Biochemist: The target is bacterial 1-deoxy-D-xylulose-5-phosphate reductoisomerase.

Target sequence: MGVELLPVDSEHSAIFQCLNGEPHERIDKILLTCSGGTFRGKKRADLVGKHVAEALNNPNWDMGAKVTIDSASLVNKGLEVMEARWLFGVDADRIQVVVQPQSIMHSAVQYVDGSVMAHLASPDMRLPIQYAFFYPDRLPLEIKPLDLFELGSLIFEKPDMETFRGLPLAYRAAHAGGSMPTIFNAANEEAVSHFMKDEIEFLDIYDLIEGAMDAHDVIVNPTLDQILETEQEAREFVRSRL

Starting binder: MIEVKRLDPADNTVEVRFRRGDGEPVPVEVRMLASHPVVIVLPRPLDADDFSQEDIRELVDAVLEIIEELRRRR

A model of the two together, with the target as the first chain:
């Protein structure tokens, strides 16, 4: 029987909300937003020598260390691009990442007439959770309502894909398909585990992911066993280059 | 009334059962996918008329706690 998979993270929930009542075949692109992470605005030269302490230093808030690091590297947003492909059936080429540092626009959908439908809200996970239960209904929620006059403006930036290579590496993995997304994810997990132990520097994470991807021969339709072997291949590659 | 039944942690899933006093429990599966989007699995949306505002608040808060716990396992 048909069951619904109802995303509750803010970005995918926002896309889900923007699709309600709209013709899905008329999507031009998904506009997937991110905050930019700890190092937003810095360049590659500024990131030389950065360690785990710097990557976690600025958040007053706790998303978990791994997610914070993946947000700073833009690997997290790269994974979300691949997940949006799966959840919404849209090619990676039609998913555009937008930096929204205020974290008020949680993502959007642009339709073929050029119109953008966006979900704007104060950041609070209770909203997407409640919506998932009762959609398309909107029920009262005790959160801070968004006040556009207090907000004043929306800020949009292009992601700096030269500096934050987690994102271009993710698109490369998505375009290669097959087993390559598995390499991307497993290499990042292993590299981040060593970064969290202060064994490598921030920029080393990108080199390790890229190296693992460069060394891998893509399996077009991998079996579950081949996926598990690919994960191990990625982890062994990373360990060999520490 | 909200009851939480944890499934095998290796499956990254938790079943939440929510019951109104006069109805069948509604099973809600909370599942963390490989990277991190958490999804709720429902056969159909819940009807707001079946729940008090307090019941809704409790359900949402319970699911939020589950999501935070699942994310800590990564």
């Amino acid at each position: 029987m048909g069951v619904e998979l109802l995303p509750v993270d803010s970005e995918h929930s926002a896309i889900f909300q923007c699709l309600n009542g709209e013709p899905h075949e008329r999507i031009d692109k998904i506009l997937l937003t991110c905050s930019g992470g700890t190092f937003r605005g810095k360049k590659r030269a500024d990131l030389v020598g950065k360690h785990v302490a710097e990557a976690l230093n600025n958040p007053n808030w706790d998303m978990g260390a791994k997610v914070t690091i993946d947000s700073a590297s833009l690997v997290n947003k790269g994974l979300e691009v691949m997940e949006a492909r799966w959840l919404f059936g849209v090619d990676a080429d039609r998913i555009q990442v937008v930096v929204q540092p205020q974290s008020i626009m949680h993502s959007a959908v642009q339709y073929v007439d050029g119109s953008v439908m966006a979900h704007l809200a104060s950041p609070d996970m209770r909203l997407p959770i409640q919506y998932a239960f009762f959609y398309p209904d909107r029920l009262p929620l005790e959160i801070k309502p968004l006040d556009l006059f207090e907000l004043g403006s929306l800020i949009f930036e292009k992601p700096d894909m030269e500096t934050f290579r987690g994102l271009p590496l993710a698109y490369r993995a998505a375009h290669a398909g097959g087993s390559m997304p598995t390499i991307f994810n497993a290499a990042n997990e292993e590299a981040v585990s060593h970064f969290m132990k202060d064994e490598i520097e921030f920029l080393d994470i990108y080199d390790l992911i890229e190296g693992a991807m460069d060394a891998h021969d893509v399996i077009v339709n991998p079996t579950l066993d081949q996926i598990l072997e690919t994960e191990q291949e990625a982890r062994e590659f990373v360990r060999s280059r520490l | 009334m909200i009851e939480v039944k944890r499934l095998d942690p290796a499956d990254n899933t938790v079943e939440v059962r929510f019951r109104r006093g006069d109805g069948e429990p509604v099973p809600v599966e909370v599942r963390m996918l490989a990277s991190h989007p958490v999804v709720i699995v429902l056969p159909r949306p819940l009807d707001a008329d079946d729940f008090s505002q307090e019941d809704i608040r409790e359900l949402v808060d319970a699911v939020l706690e589950i999501i935070e716990e699942l994310r800590r396992r990564r």

Every structure and binding outcome here comes from computation rather than measurement.

The first round is V60->Q, at a binder helix residue resting against target R126, I129 and Q130. Is that favourable or unfavourable?

Structural biologist: Unfavourable, as predicted. Glutamine hydrogen-bonds to target Q130 and the R126 backbone but leaves I129. Those bonds probably cannot repay the lost hydrophobic contact.

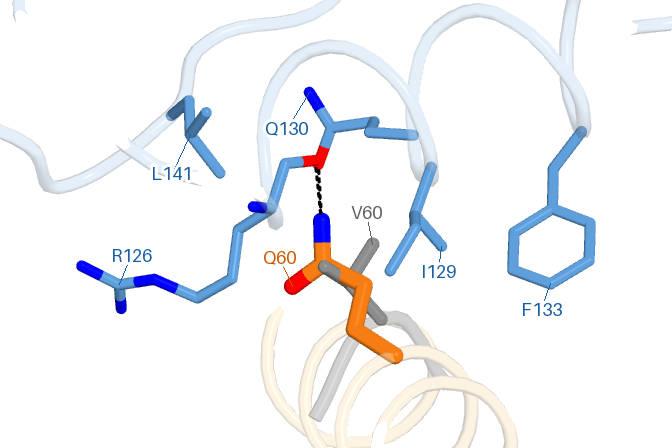
V60->Q beside target R126, I129 and Q130, with the old side chain gray, the new one orange and target residues blue. The close-ups each come from a single predicted structure, whose polar contacts are dashed; the text counts only contacts that most of the models share.

Biochemist: Binder loop residue L42 touches target L6 and F133, with a backbone bond to E4. Does L42->W help or hurt?

Structural biologist: Neither, in the model. Tryptophan trades those contacts for target M1 and V3, perhaps exchanging one greasy surface for another.

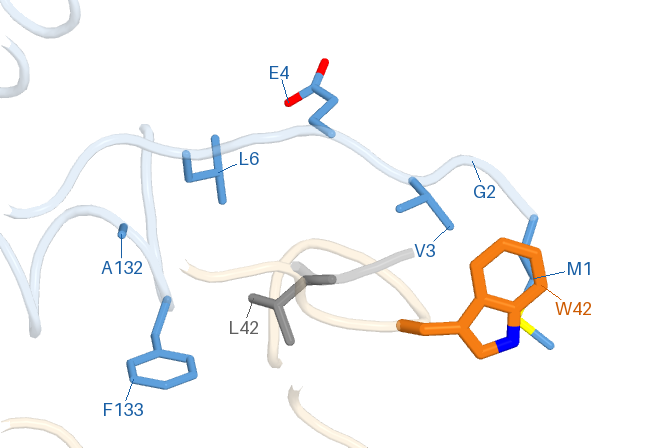
L42->W among target M1, V3, L6 and F133.

Biochemist: What would you expect from R44->K, in a binder loop, where arginine makes no lasting target contact?

Structural biologist: Stronger binding, probably, so this becomes the parent sequence. Lysine makes no lasting contact either. Elsewhere, the binder's A34 and S35 backbones gain bonds to target E83 while binder V38 leaves target V8, but nothing local explains the gain.

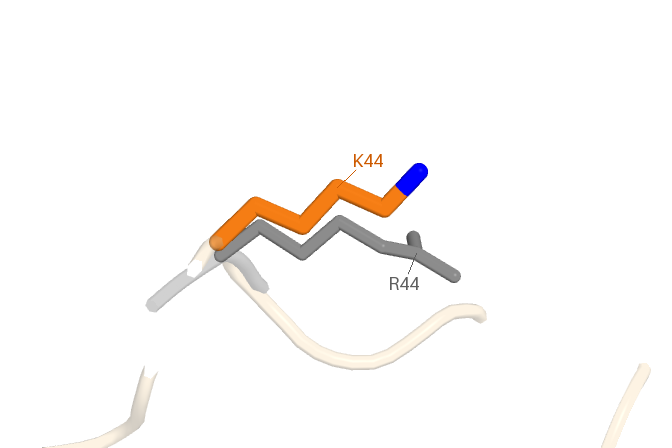
R44->K, with no target residue near enough to draw.

Biochemist: Binder loop residue S35 touches target L79 and hydrogen-bonds to E83; helix residue L59 meets target F133. Is S35->Q with L59->M favourable?

Structural biologist: The prediction looks neutral. Glutamine keeps target L79 and bonds to K66 instead of E83, while methionine still meets F133. Each plausibly fills a similar role.

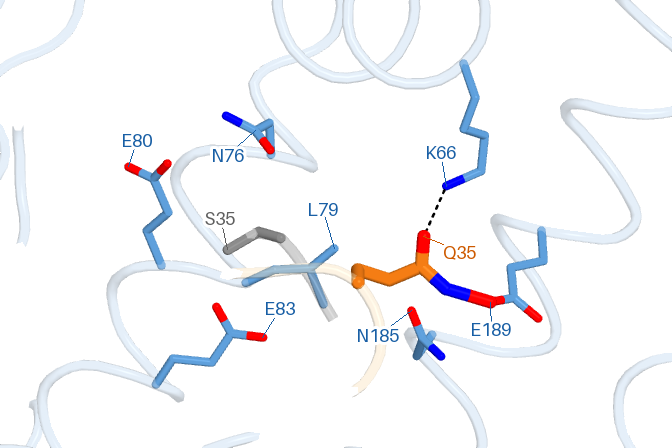
S35->Q near target K66, L79 and E83.

Biochemist: In the binder's loop, P45 lies against target F134 and Y135, and D47 grazes F134. Do P45->I and D47->L help or hurt?

Structural biologist: They hurt predicted binding badly. Isoleucine only brushes target E4 and Y135, and leucine gains nothing at F134. Losing proline's rigidity and aromatic contacts may matter, but the substitutions cannot be separated.

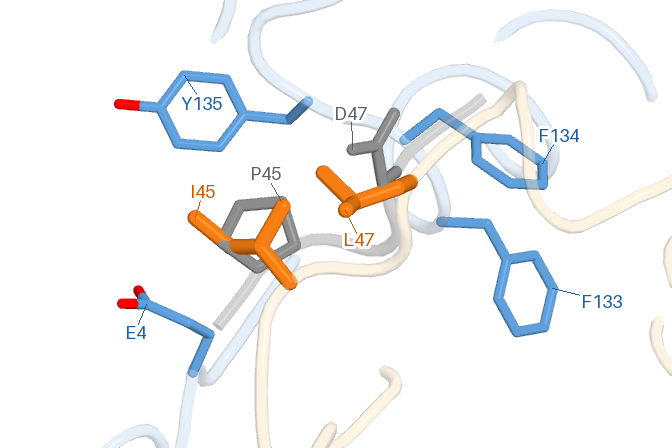
P45->I and D47->L near target E4, F134 and Y135.

Biochemist: What about D61->E with L64->Y, in the binder's helix? D61 skims target R126, and L64 contacts M125, R126 and I129.

Structural biologist: Expect weaker binding, likely. Glutamate forms a salt bridge with target R126, but tyrosine retains only M125 and I129, and binder A34 and S35 lose their bonds to target E83. The ring may be too bulky, though neither substitution is isolated.

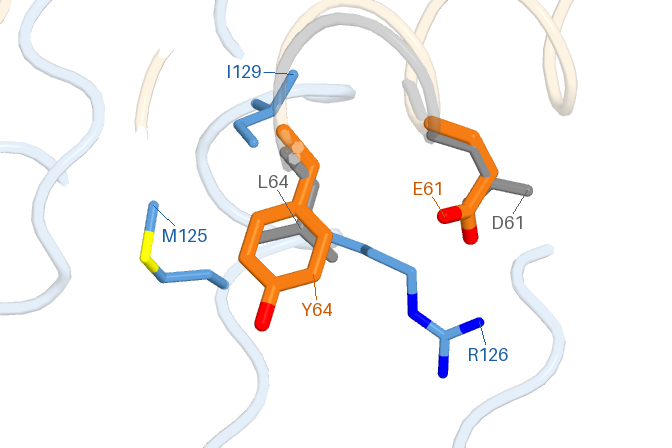
D61->E and L64->Y beside target M125, R126 and I129.

Biochemist: Binder loop residue P37 sits against target V8 and shares a backbone bond with it. How do you rate P37->A?

Structural biologist: Favourable in the prediction, and it enters the parent sequence. Alanine touches target D9, binder V38 regains its backbone bond to target V8, and binder H36 moves to target K66 and V67. Removing proline may let the loop and strand settle better.

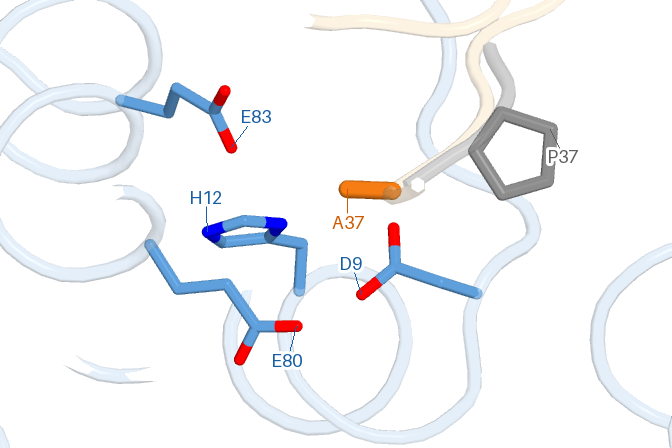
P37->A near target D9, H12 and E83, with the old binder overlaid on the new pose.

Biochemist: Do I40->M and D61->E help or hurt? Binder strand residue I40 contacts target L6, V8, A132 and F133, while D61 hardly reaches target R126.

Structural biologist: They help, by the model, and both join the parent sequence. Methionine keeps the backbone bond to target L6 and rests on V8, A132 and F133; glutamate forms its salt bridge with R126. Flexible packing and charge pairing could each contribute, so neither gets sole credit.

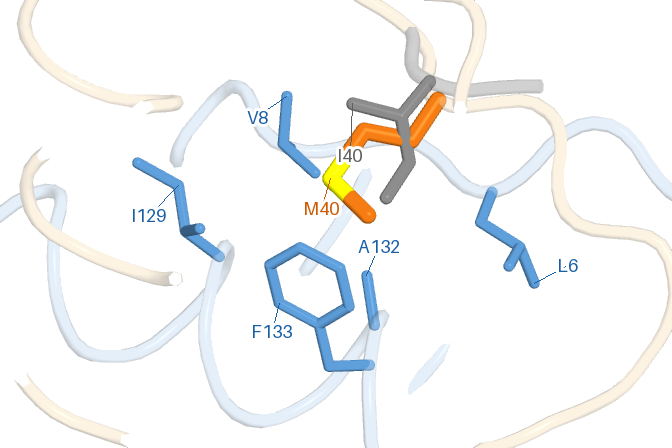
I40->M among target L6, V8, A132 and F133.

Biochemist: What would you expect from S35->L with D47->N? The serine still touches target L79 and bonds to E83, and the aspartate grazes F134.

Structural biologist: Likely weaker binding. Leucine contacts target L79, M82, E83 and N185 but loses serine's hydrogen bonds, while asparagine still only grazes F134. The lost polarity is a suspect, unproven with two changes.

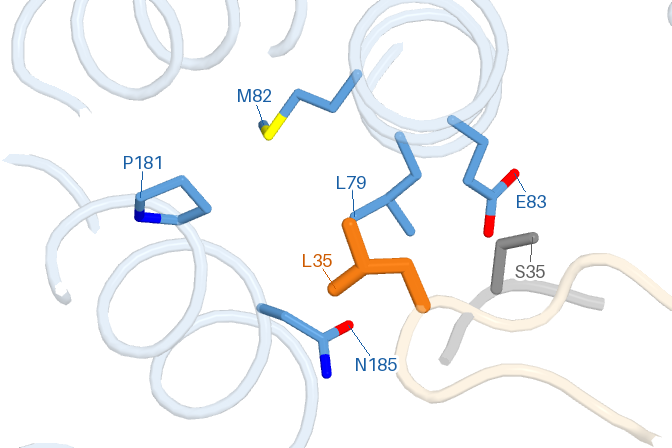
S35->L near target L79, M82, E83 and N185, with the old binder overlaid on the new pose.

Biochemist: Is S35->G alone favourable, given those same serine contacts with target L79 and E83?

Structural biologist: It is predicted to be unfavourable. Glycine holds no stable contact, and binder A34 also leaves target L79 and E83. With glutamine tolerated and leucine not, each in a pair, this suggests the position wants a hydrogen-bonding side chain.

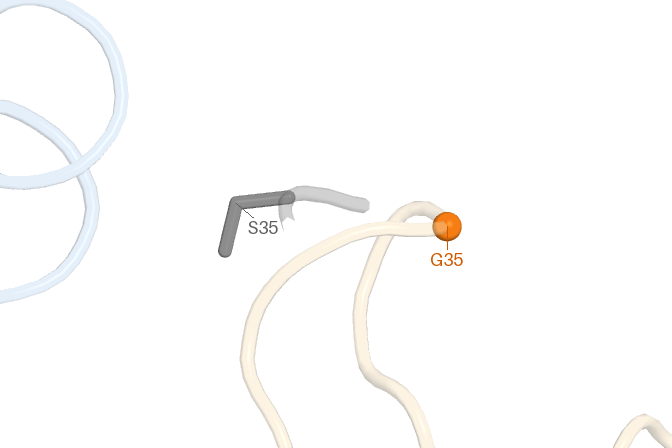
S35->G, with the old binder overlaid on the new pose and no target residue close enough to draw.

Biochemist: Binder L42 now just lies against target L6 and F133. Does L42->R help or hurt?

Structural biologist: It hurts greatly in the model, despite a salt bridge to target E4 and bonds to the backbones of A132, F133 and Y135. Since tryptophan was tolerated, the likely cost is placing a charge against a hydrophobic patch.

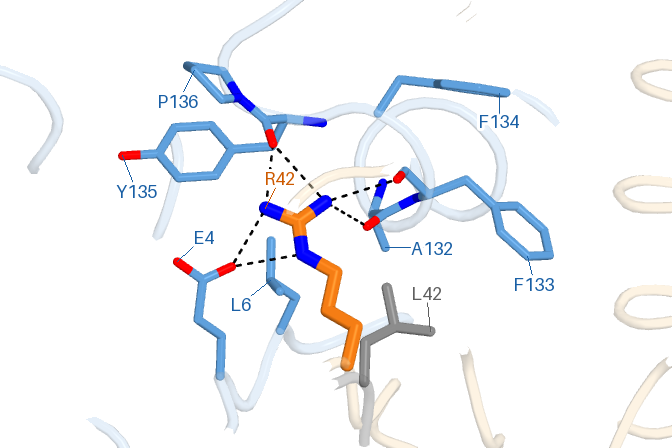
L42->R among target E4, L6, A132, F133 and Y135.

Biochemist: What do you expect of V38->P? This binder strand residue touches target V8 and pairs with its backbone.

Structural biologist: Weaker binding, probably. Proline keeps both interactions and adds target D9, while binder A34 leaves target L79. The contacts explain little, though proline generally suits strands poorly.

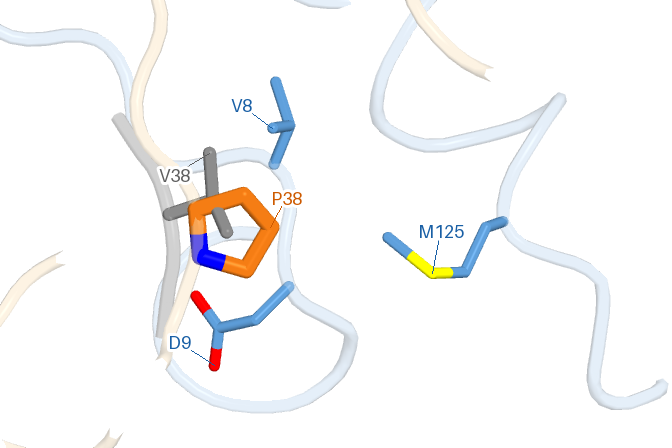
V38->P beside target V8, D9 and M125.

Biochemist: Is V38->P favourable together with R71->E? The valine pairs with target V8, and R71, in the binder's helix, leans on target M125.

Structural biologist: Unfavourable, as computed. Proline behaves as before, and glutamate loses target M125. Proline alone already does harm, so glutamate's share is unclear.

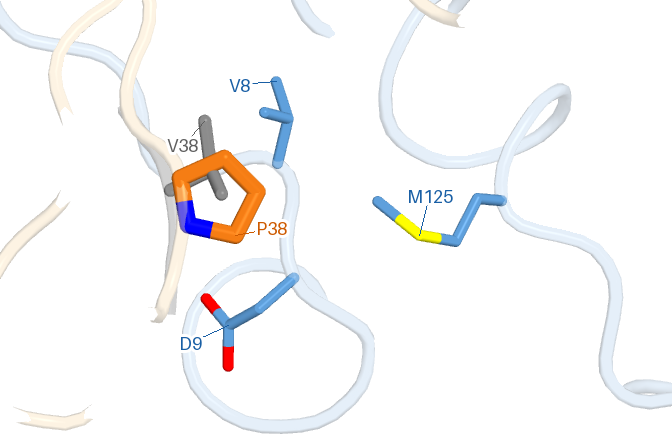
V38->P near target V8, D9 and M125.

Biochemist: Do V41->M and P43->R help or hurt? Binder strand residue V41 contacts target V3, which loop residue P43 only brushes.

Structural biologist: The model says they hurt. Methionine adds target L5, while arginine merely skims M1 through E4. Giving up a strand-favouring valine or a rigid proline could be responsible; the contacts do not say.

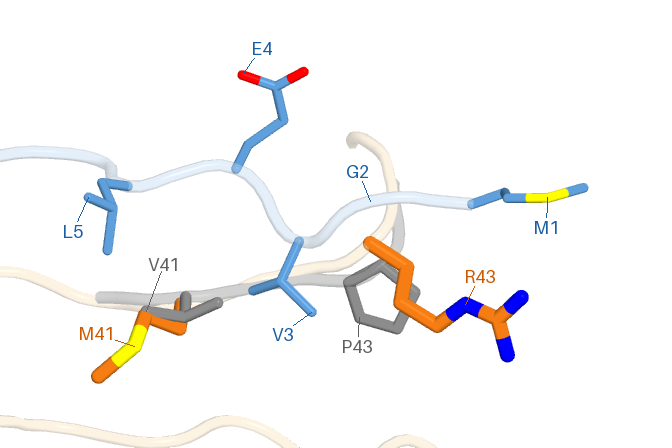
V41->M and P43->R along target M1 through L5.

Biochemist: Binder strand residue V39 covers target L5, L6 and P7. What would you expect from V39->L?

Structural biologist: Roughly unchanged binding is predicted. Leucine keeps target P7 and swaps L5 and L6 for L87, apparently an even hydrophobic trade. The parent sequence stays.

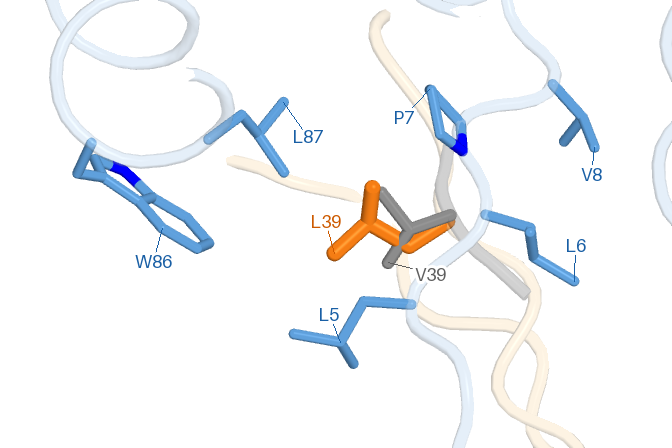
V39->L near target L5, L6, P7 and L87.

Biochemist: Which design is best overall?

Structural biologist: The one carrying P37->A, I40->M, R44->K and D61->E. It is predicted to bind far better than the start, with a confidently modelled interface.

Final binder: MIEVKRLDPADNTVEVRFRRGDGEPVPVEVRMLASHAVVMVLPKPLDADDFSQEDIRELVEAVLEIIEELRRRR

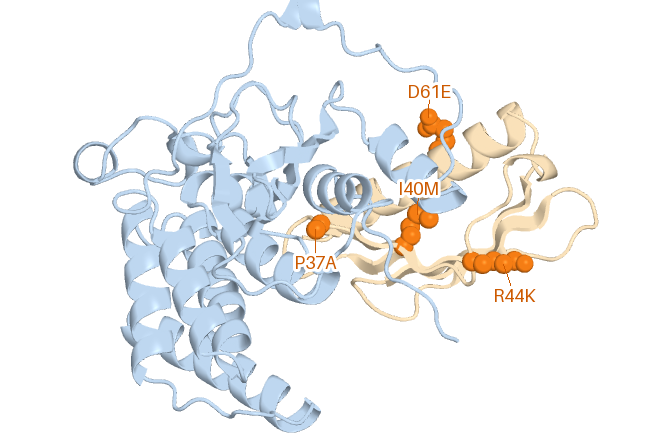
The whole final complex, with the target pale blue, the binder pale orange and side chains that differ from the start as orange spheres.

Biochemist: So what does this target want from a binder?

Structural biologist: The predictions favour a hydrophobic strand, binder V38 to V41, running along target V3 to V8, with backbone pairing at V38 and M40. Binder M40, L42, L46, L59 and V63 surround target F133, and V60, L64 and I67 cover target I129; nonpolar side chains suit both patches.

At the edges, the models favour a hydrogen-bonding residue at binder position 35 near target E83, alanine over proline at 37 and, for unclear reasons, lysine at 44. Binder R57 and E61 pair with target E142 and R126, though E61's own benefit is unresolved.

They disfavour arginine at binder position 42, glutamine at 60, proline at 38 and glycine at 35. Replacing binder P43, P45 or L64 also looks risky, though each changed only in a pair. Extra polar bonds do not appear to pay when they intrude on the hydrophobic patches.